A tyrosine in a loop near the start of the major tail protein is the landmark of this site, which also holds small hydrophobic and acidic residues. Facing it is a helical minibinder of 78 residues.

Target sequence: MKLSELMAGVTPSPDYEGIVTAGDMVLAVDFSGEATGPSDYIVADEGVTEQSGALEATTAESTYLRSGTRTTKTGTTRTFTVTGDRFAGDEFQDALLAHSIKYGTGQAVIRPYVYFNMLTGKGEQGSISIAVEDDHSGTAGENAGWSATLTSSGTPKEYTYSAS

Starting binder: DEEEEEEEEEQYLRMMLRMRRRAYRAYREAQRLGFSDLSFEDAQRAIVSSSSDYRSQYLRLRALYLRLQQYIQQAQQQ

Backbone model:
């Protein structure tokens, strides 16, 4: 499902105050790389059994001969882990599990993404490097599974959802 | 009052989006079974343009969902 289809007729409330659930967070990826608007982003939705997003600080240490060790935060990495049951024909899964994504390297597997609260319309945007960890695993009679790790490439920026 | 209305509206937003996802899944299954009466994008556009709130969108999406499920049941019996 495209982000524009999910959010059709939705006007987020930036001033929303209240509980946010995991189901209120939207993760969408632009597999084309054109990033012209919500119609280019595909939502991670169908068959997803687990979705997590971690923030990991990157640090540097300098040890000075006479003053000891100094630790400085040099960056932050966003990491999404997405796991689900395989539903053939789902737009997100078909794009994610494409041969060029599974076996591509470098820029070939870097894609724009958005991750935001659908109630407020606020979140982050940036680029992620796609690493497919598992595709079509399982035994006869069980659902085939898939999983991927999406790691930020560069520093994500603030995002506000707009229908345009 | 105003706080209760905001909480109710947000609950209908969540309900509406859950139903939209269900309707989309049913549409894809119906499409696989030969359904071609409408596109989901056109149906969504009609629902949005004719609805004044998320509750109305939810109810119309539920009607669409039930229509698609009926098609799937009929197609699977053939």
């Amino acid at each position: 499902m495209k982000l524009s289809e999910l959010m059709a007729g939705v006007t987020p409330s930036p001033d929303y105050e209240g509980i946010v659930t995991a189901g209120d967070m939207v993760l969408a990826v632009d597999f084309s790389g054109e990033a012209t608007g919500p119609s280019d982003y595909i939502v991670a939705d169908e068959g997803v059994t687990e979705q997590s997003g971690a923030l990991e600080a990157t640090t540097a240490e300098s040890t000075y001969l006479r003053s000891g060790t100094r630790t400085t935060k040099t960056g932050t990495t966003r990491t999404f882990t997405v796991t689900g049951d395989r539903f053939a024909g789902d737009e997100f899964q078909d794009a994610l599990l494409a041969h060029s994504i599974k076996y591509g390297t470098g820029q070939a597997v870097i894609r724009p993404y958005v991750y935001f609260n659908m109630l407020t319309g606020k979140g982050e945007q940036g680029s992620i490097s796609i690493a497919v960890e598992d595709d079509h695993s399982g035994t006869a009679g069980e659902n085939a599974g898939w999983s991927a790790t999406l790691t930020s490439s560069g520093t994500p920026k603030e995002y506000t959802y707009s229908a345009s | 009052d105003e706080e209760e209305e905001e909480e109710e509206e947000e609950q209908y937003l969540r309900m509406m989006l859950r139903m939209r996802r269900r309707a989309y899944r049913a549409y894809r299954e119906a499409q696989r079974l030969g359904f071609s009466d409408l596109s989901f994008e056109d149906a969504q556009r009609a629902i949005v343009s004719s609805s004044s709130d998320y509750r109305s969108q939810y109810l119309r999406l539920r009607a669409l969902y039930l229509r698609l499920q009926q098609y799937i049941q009929q197609a699977q019996q053939q």

Every structure and outcome here comes from computer prediction, with nothing measured in the laboratory. Each round alters the binder and compares the variant with the working design, the best so far.

## Round 1

What do p.Arg28Lys and p.Val48Leu do together? Binder Arg28 hydrogen-bonds to the backbone of target Gly89, and binder Val48 rests against target Ala8 and Gly9.

Result: The variant comes out far behind in the prediction and is dropped. It cannot be placed reliably on the target, so neither change can be singled out.

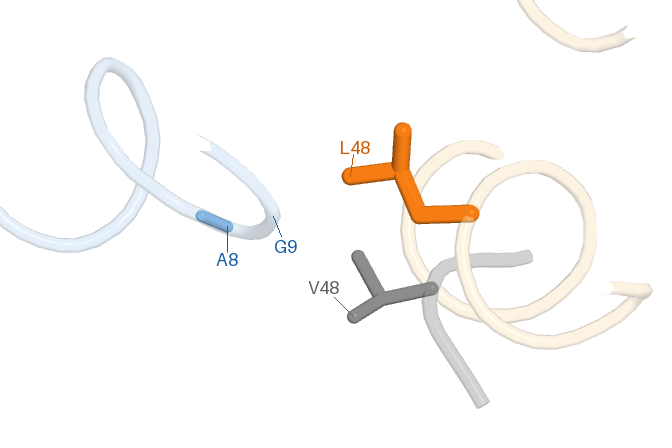
The p.Val48Leu change beside target Ala8 and Gly9, with the old side chain gray, the new one orange and target residues blue. The close-ups each come from a single predicted structure, whose polar contacts are dashed; the text goes by what most predictions agree on, which may be fewer bonds.

## Round 2

How do p.Glu9Arg and p.Leu13Met fare? On the binder's first helix, Glu9 has no stable partner, while Leu13 lies against target Val10 and Leu119.

Result: Predicted affinity rises, and both changes enter the working design. Arg9 hydrogen-bonds to target Ser13, and Met13 keeps the leucine's partners. The added bond, one less negative charge near an acidic target, or methionine's flexibility could each contribute.

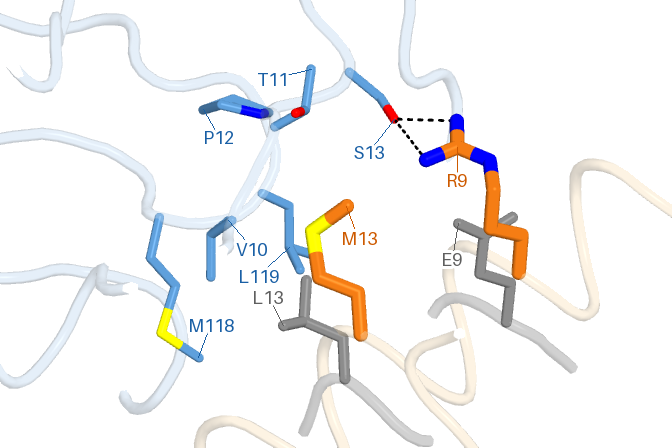
The p.Leu13Met and p.Glu9Arg changes with target Val10, Ser13 and Leu119.

## Round 3

What follows from p.Leu17Ile with p.Gln44Leu? Binder Leu17 nestles among target Leu6, Val10 and Met118. Gln44, on the second helix, hydrogen-bonds to the backbone of target Glu5.

Result: Predicted affinity falls sharply, so the pair is discarded. Ile17 retains the same hydrophobic partners, whereas Leu44 touches Glu5 but cannot hydrogen-bond through its side chain. That lost bond is a plausible cause, though it is not tested alone.

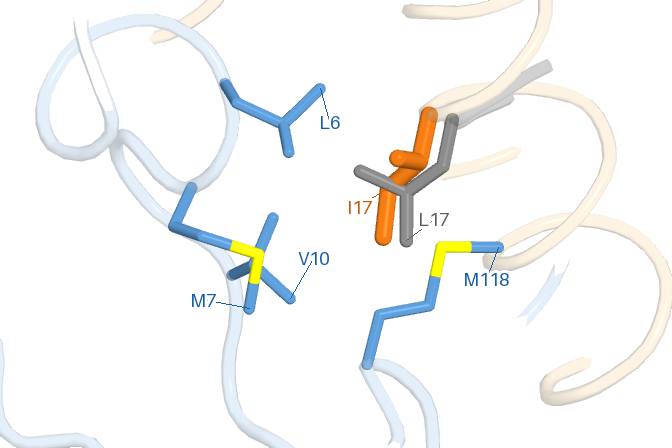
The p.Leu17Ile change among target Leu6, Met7, Val10 and Met118.

## Round 4

Where do p.Arg9Tyr and p.Arg14Lys lead? Binder Arg9 bonds to target Ser13. Binder Arg14 hydrogen-bonds to the target's Tyr16 and Ile19 backbone, forms a salt bridge with Asp24 and leans on Leu119.

Result: This pair comes out behind in the prediction and is not kept. Tyr9 bonds to the backbone of target Thr11 instead, and Lys14 retains only Leu119. Binder Leu17 also slips off target Leu6, leaving several possible causes.

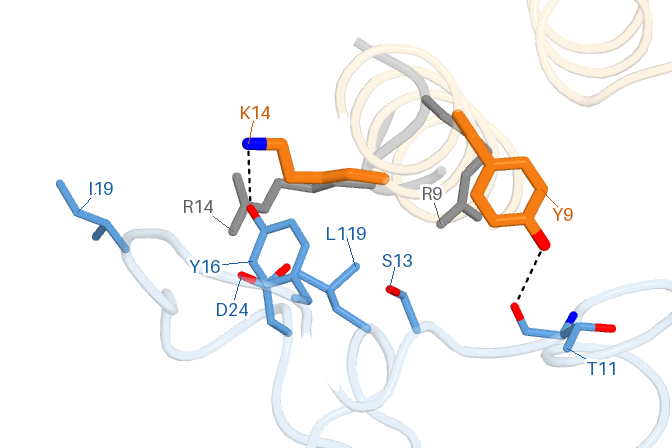
The p.Arg14Lys and p.Arg9Tyr changes with target Thr11, Ser13, Tyr16, Ile19, Asp24 and Leu119.

## Round 5

What is the effect of p.Glu41Asp? Binder Glu41, on the second helix, sits near the like charge of target Glu5.

Result: Predicted affinity is about the same, and Glu41 stays. Aspartate is shorter but still negative and still near Glu5, so any repulsion probably persists.

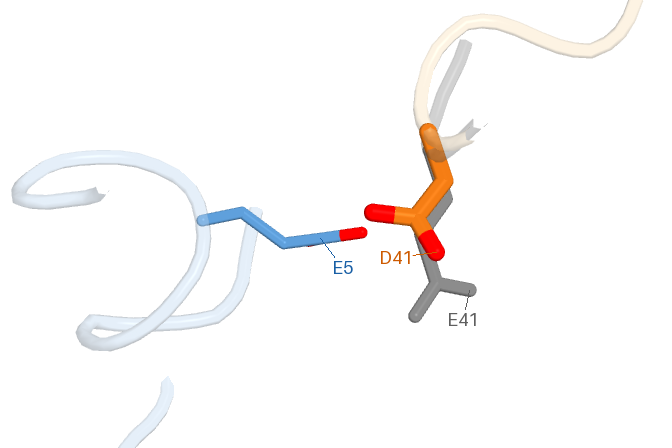
The p.Glu41Asp change near target Glu5.

## Round 6

How does the binder take p.Arg9Lys? Its Arg9 hydrogen-bonds to target Ser13.

Result: The prediction shows no real difference, so Arg9 remains. Lys9 keeps the positive charge but finds no lasting partner, suggesting that the Ser13 bond itself is worth little.

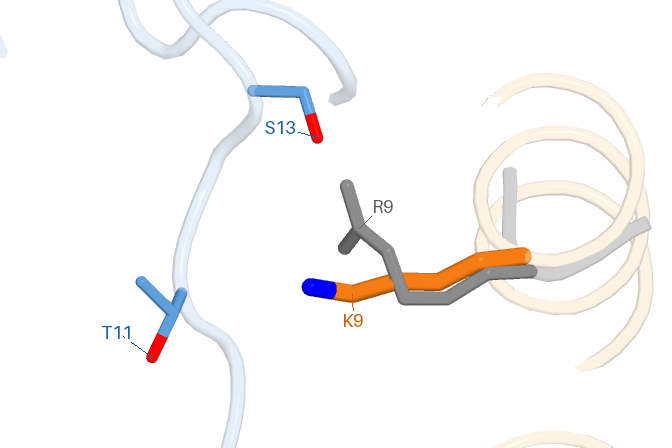
The p.Arg9Lys change near target Thr11 and Ser13.

## Round 7

What happens with p.Tyr24Lys and p.Arg28Lys? Binder Tyr24 lies against target Met1, and binder Arg28 bonds to the backbone of target Gly89.

Result: Predicted affinity is much lower, and both are rejected. The lysines keep those contacts and add salt bridges, Lys24 to target Glu5 and Lys28 to target Asp90, although binder Arg32 loses its bridge to target Glu46. The contacts do not readily explain so large a drop; exposed charge pairs may be poor substitutes for the broader tyrosine and arginine side chains.

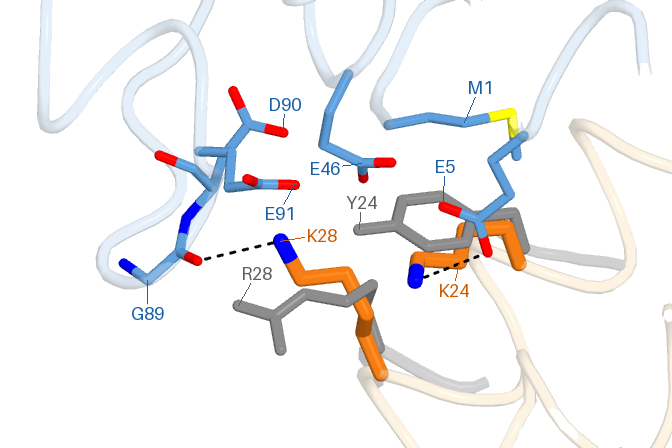
The p.Arg28Lys and p.Tyr24Lys changes with target Met1, Glu5, Gly89 and Asp90.

## Round 8

What does p.Glu41Pro do? The binder's glutamate here lies close to the equally negative target Glu5.

Result: Predicted affinity holds roughly level, and the working design stands. Pro41 removes the charge and only grazes Glu5. Together with the aspartate variant, this suggests the repulsion matters little.

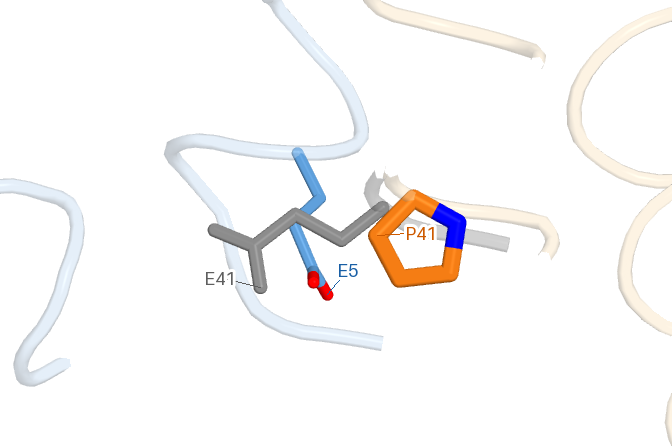
The p.Glu41Pro change near target Glu5.

## Round 9

How does p.Met13Ile compare? Binder Met13 touches both Val10 and Leu119 of the target.

Result: The variant comes out well behind in the prediction, so methionine stays. Ile13 keeps Leu119 but loses Val10, and binder Arg18 loses its bond to target Thr21. Isoleucine branches next to the backbone, which may stop it spanning the patch as leucine and methionine do.

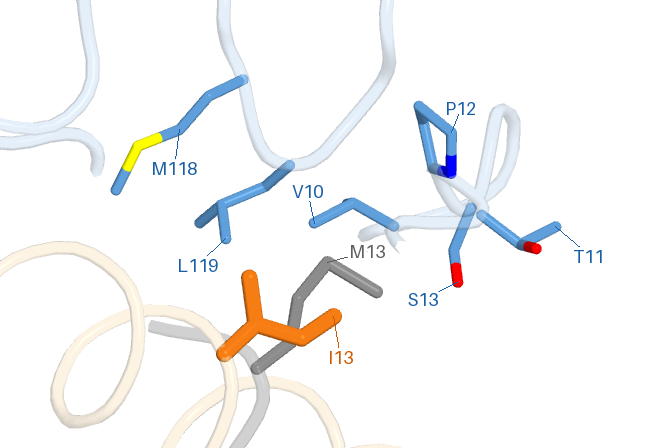
The p.Met13Ile change with target Val10, Met118 and Leu119.

## Round 10

What comes of p.Leu17Trp with p.Arg25Lys? Binder Leu17 contacts target Leu6, Val10 and Met118, and binder Arg25 forms a salt bridge with target Asp45.

Result: Predicted affinity falls steeply, and neither change is carried forward. No dependable binding position emerges. Tryptophan may be too bulky for this hydrophobic cluster, but the lysine could share the blame.

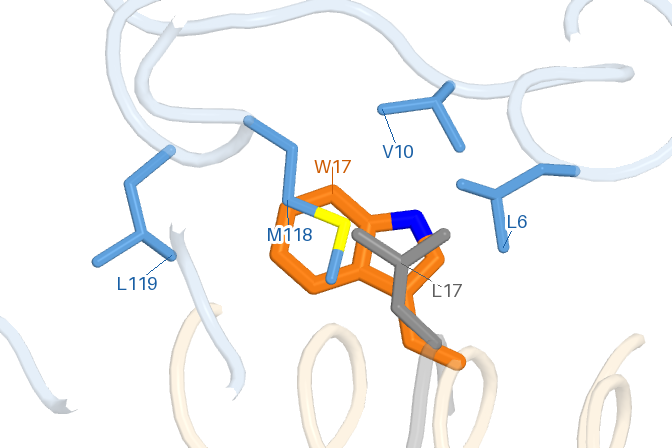
The p.Leu17Trp change with target Leu6, Val10, Met118 and Leu119.

## Round 11

How do p.Arg20Gln and p.Tyr24Glu play out? Binder Arg20 hydrogen-bonds to the target backbone at Glu5, Leu6 and Ala8 and lies along the latter two. Binder Tyr24 rests on target Met1.

Result: The pair comes out far behind in the prediction and is set aside. The model cannot settle how it binds. Glutamine may fail to reproduce arginine's backbone bonds, and glutamate brings negative charge toward an acidic surface.

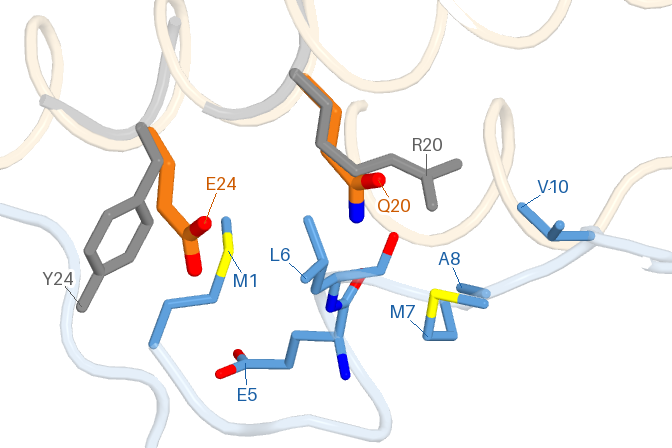
The p.Arg20Gln and p.Tyr24Glu variant, laid onto the earlier design's pose, with target Met1, Glu5, Leu6 and Ala8.

## Round 12

What do p.Leu17Phe and p.Tyr54Phe bring? Binder Leu17 sits among target Leu6, Val10 and Met118. Tyr54, on the third helix, touches target Val10 and bonds to the backbone of target Thr11.

Result: Predicted affinity is lower, so both are left behind. Phe17 additionally reaches target Met7, but Phe54 lacks the bonding hydroxyl and scarcely meets Val10, which binder Met13 also loses. Crowding by the new ring or the missing hydroxyl could be responsible.

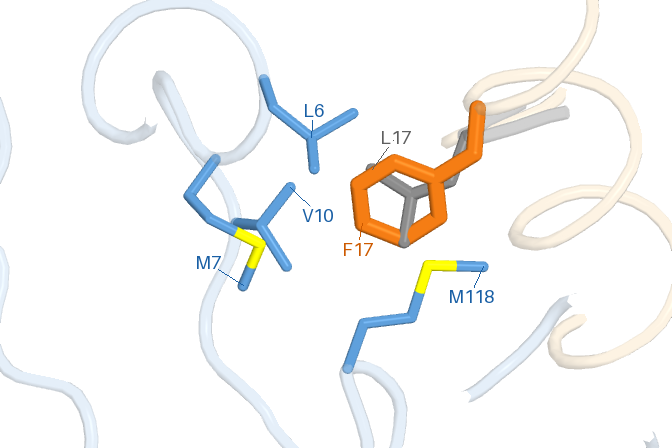
The p.Leu17Phe change among target Leu6, Met7, Val10 and Met118.

## Round 13

What about p.Arg20Thr with p.Arg21Met? Binder Arg20 bonds to the target backbone at Glu5, Leu6 and Ala8. Binder Arg21 touches target Leu6, bonds to the Gly23 backbone and forms a salt bridge with Asp45.

Result: Predicted affinity falls a long way, and the arginines stay. The variant's placement is too uncertain to read contacts from. Threonine is probably too short for the backbone bonds, and methionine cannot form a salt bridge; either might matter.

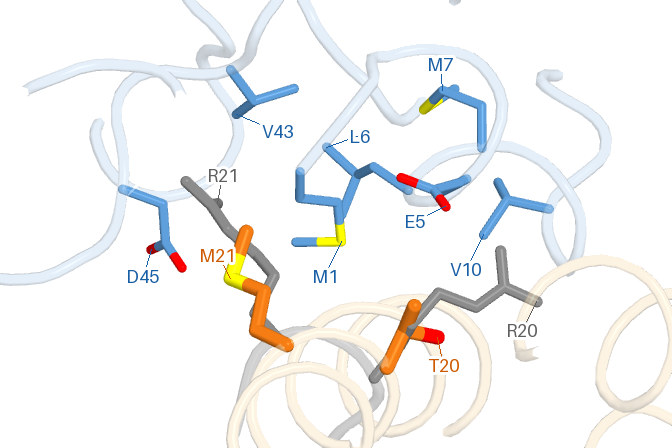
The p.Arg20Thr and p.Arg21Met changes with target Glu5, Leu6 and Asp45.

## Round 14

How does the design respond to p.Leu17Asn and p.Arg20Val? Binder Leu17 meets target Leu6, Val10 and Met118, while binder Arg20 holds the target backbone at Glu5, Leu6 and Ala8.

Result: Much lower predicted affinity rules the pair out. No trustworthy complex is modelled. A polar amide probably suits the hydrophobic cluster poorly, and valine's side chain offers no hydrogen bonds, but the effects cannot be separated.

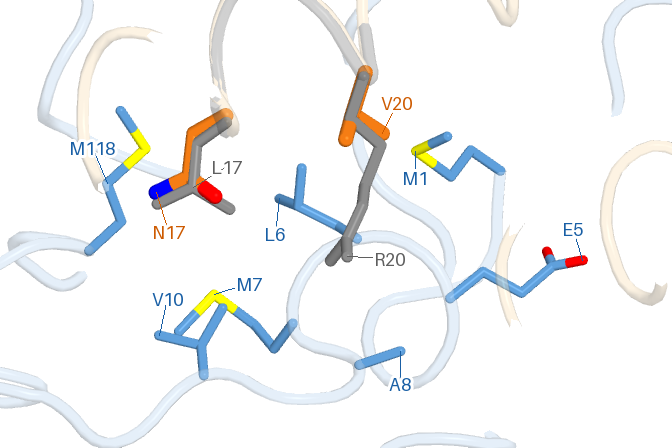
The p.Arg20Val and p.Leu17Asn variant, laid onto the earlier design's pose, with target Leu6, Ala8, Val10 and Met118.

## Round 15

What does p.Arg14Ile do? Binder Arg14 makes polar contacts with the target's Tyr16, Ile19 and Asp24, and touches Leu119.

Result: Predicted affinity is essentially unchanged, and Arg14 is retained. Ile14 gives up the polar bonds and lies against Tyr16 and Leu119. Hydrophobic contact seems to compensate, so losing those bonds may not by itself explain round 4.

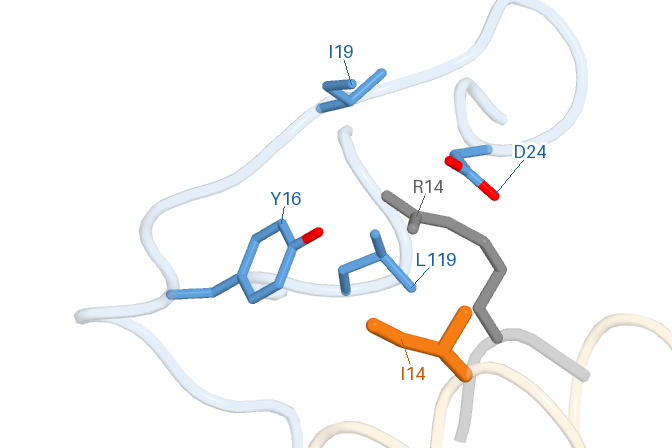
The p.Arg14Ile change with target Tyr16, Ile19, Asp24 and Leu119.

## Round 16

How does p.Glu10Ile fare? Binder Glu10 lies against target Ser13 and Tyr16.

Result: The variant comes out ahead in the prediction and becomes the working design. Ile10 rests on Tyr16, and the gain comes despite lost hydrogen bonds elsewhere, including that from binder Arg14 to Tyr16. A hydrophobic side chain probably suits the aromatic ring better than a carboxylate does.

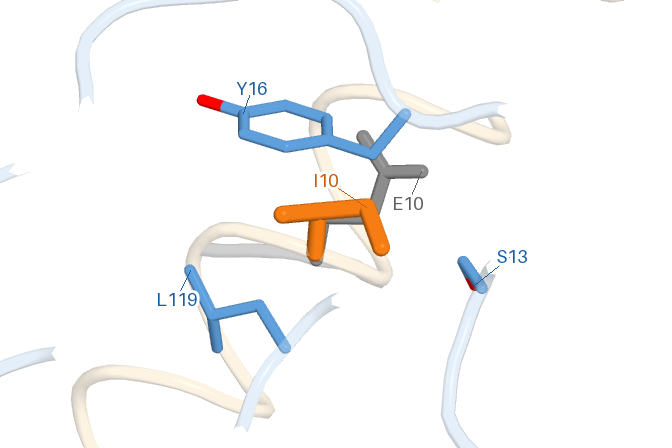
The p.Glu10Ile change with target Ser13, Tyr16 and Leu119.

## Round 17

What follows from p.Asp1Ser with p.Leu17Ile? Asp1, at the binder's tip, has no regular target contact, and binder Leu17 touches target Leu6, Val10 and Met118.

Result: Predicted affinity is higher, and both changes are kept. Ser1 stays free and Ile17 keeps the same partners, while binder Ile10 gains contact with target Leu119 and binder Arg21 packs against target Asp45. A subtly better fit or the lost negative charge may help. Isoleucine's acceptance here points to p.Gln44Leu as the likelier problem in round 3, although the surrounding sequence differs.

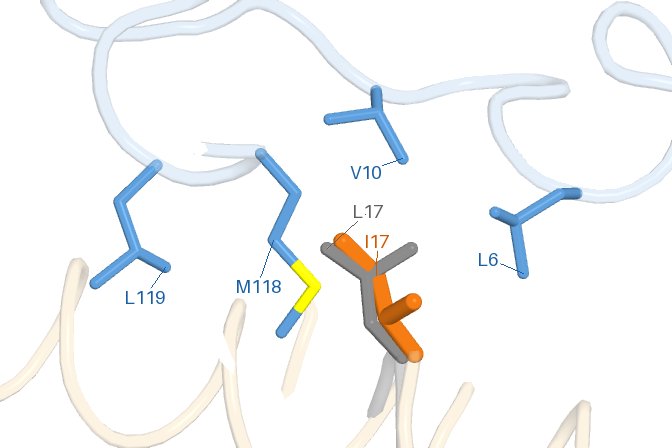
The p.Leu17Ile change with target Leu6, Val10, Met118 and Leu119.

## What the target wants

The best design carries p.Asp1Ser, p.Glu9Arg, p.Glu10Ile, p.Leu13Met and p.Leu17Ile. Its predicted affinity is far higher than the starting binder's, and its interface is modelled with confidence.

Final binder: SEEEEEEERIQYMRMMIRMRRRAYRAYREAQRLGFSDLSFEDAQRAIVSSSSDYRSQYLRLRALYLRLQQYIQQAQQQ

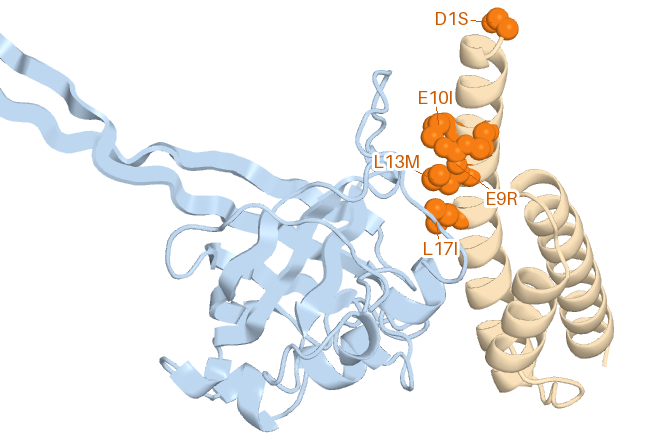
The final complex, with the target pale blue, the binder pale orange and side chains that differ from the start as orange spheres.

The predictions favor a hydrophobic stripe on the binder's first helix: isoleucine at 10 against target Tyr16, methionine at 13 across target Val10 and Leu119, and isoleucine or leucine at 17 among target Leu6, Val10 and Met118. They disfavor isoleucine at 13, and variants with aromatic or polar residues at 17 also lose ground.

Beside that stripe, they favor keeping binder Arg20, Gln44 and Tyr54 bonded to the backbone of the target's opening stretch, binder Tyr24 and Val48 packed against it, and binder Arg21, Arg25 and Arg28 facing the region around target Asp45, Glu46 and Gly89. That evidence comes from paired changes, so individual contributions remain uncertain.

Binder position 9 tolerates lysine, 14 isoleucine, and 41 aspartate or proline. What the predictions discourage is trading the central packing and backbone bonds for side chains that cannot supply them, or counting on extra salt bridges to improve the fit.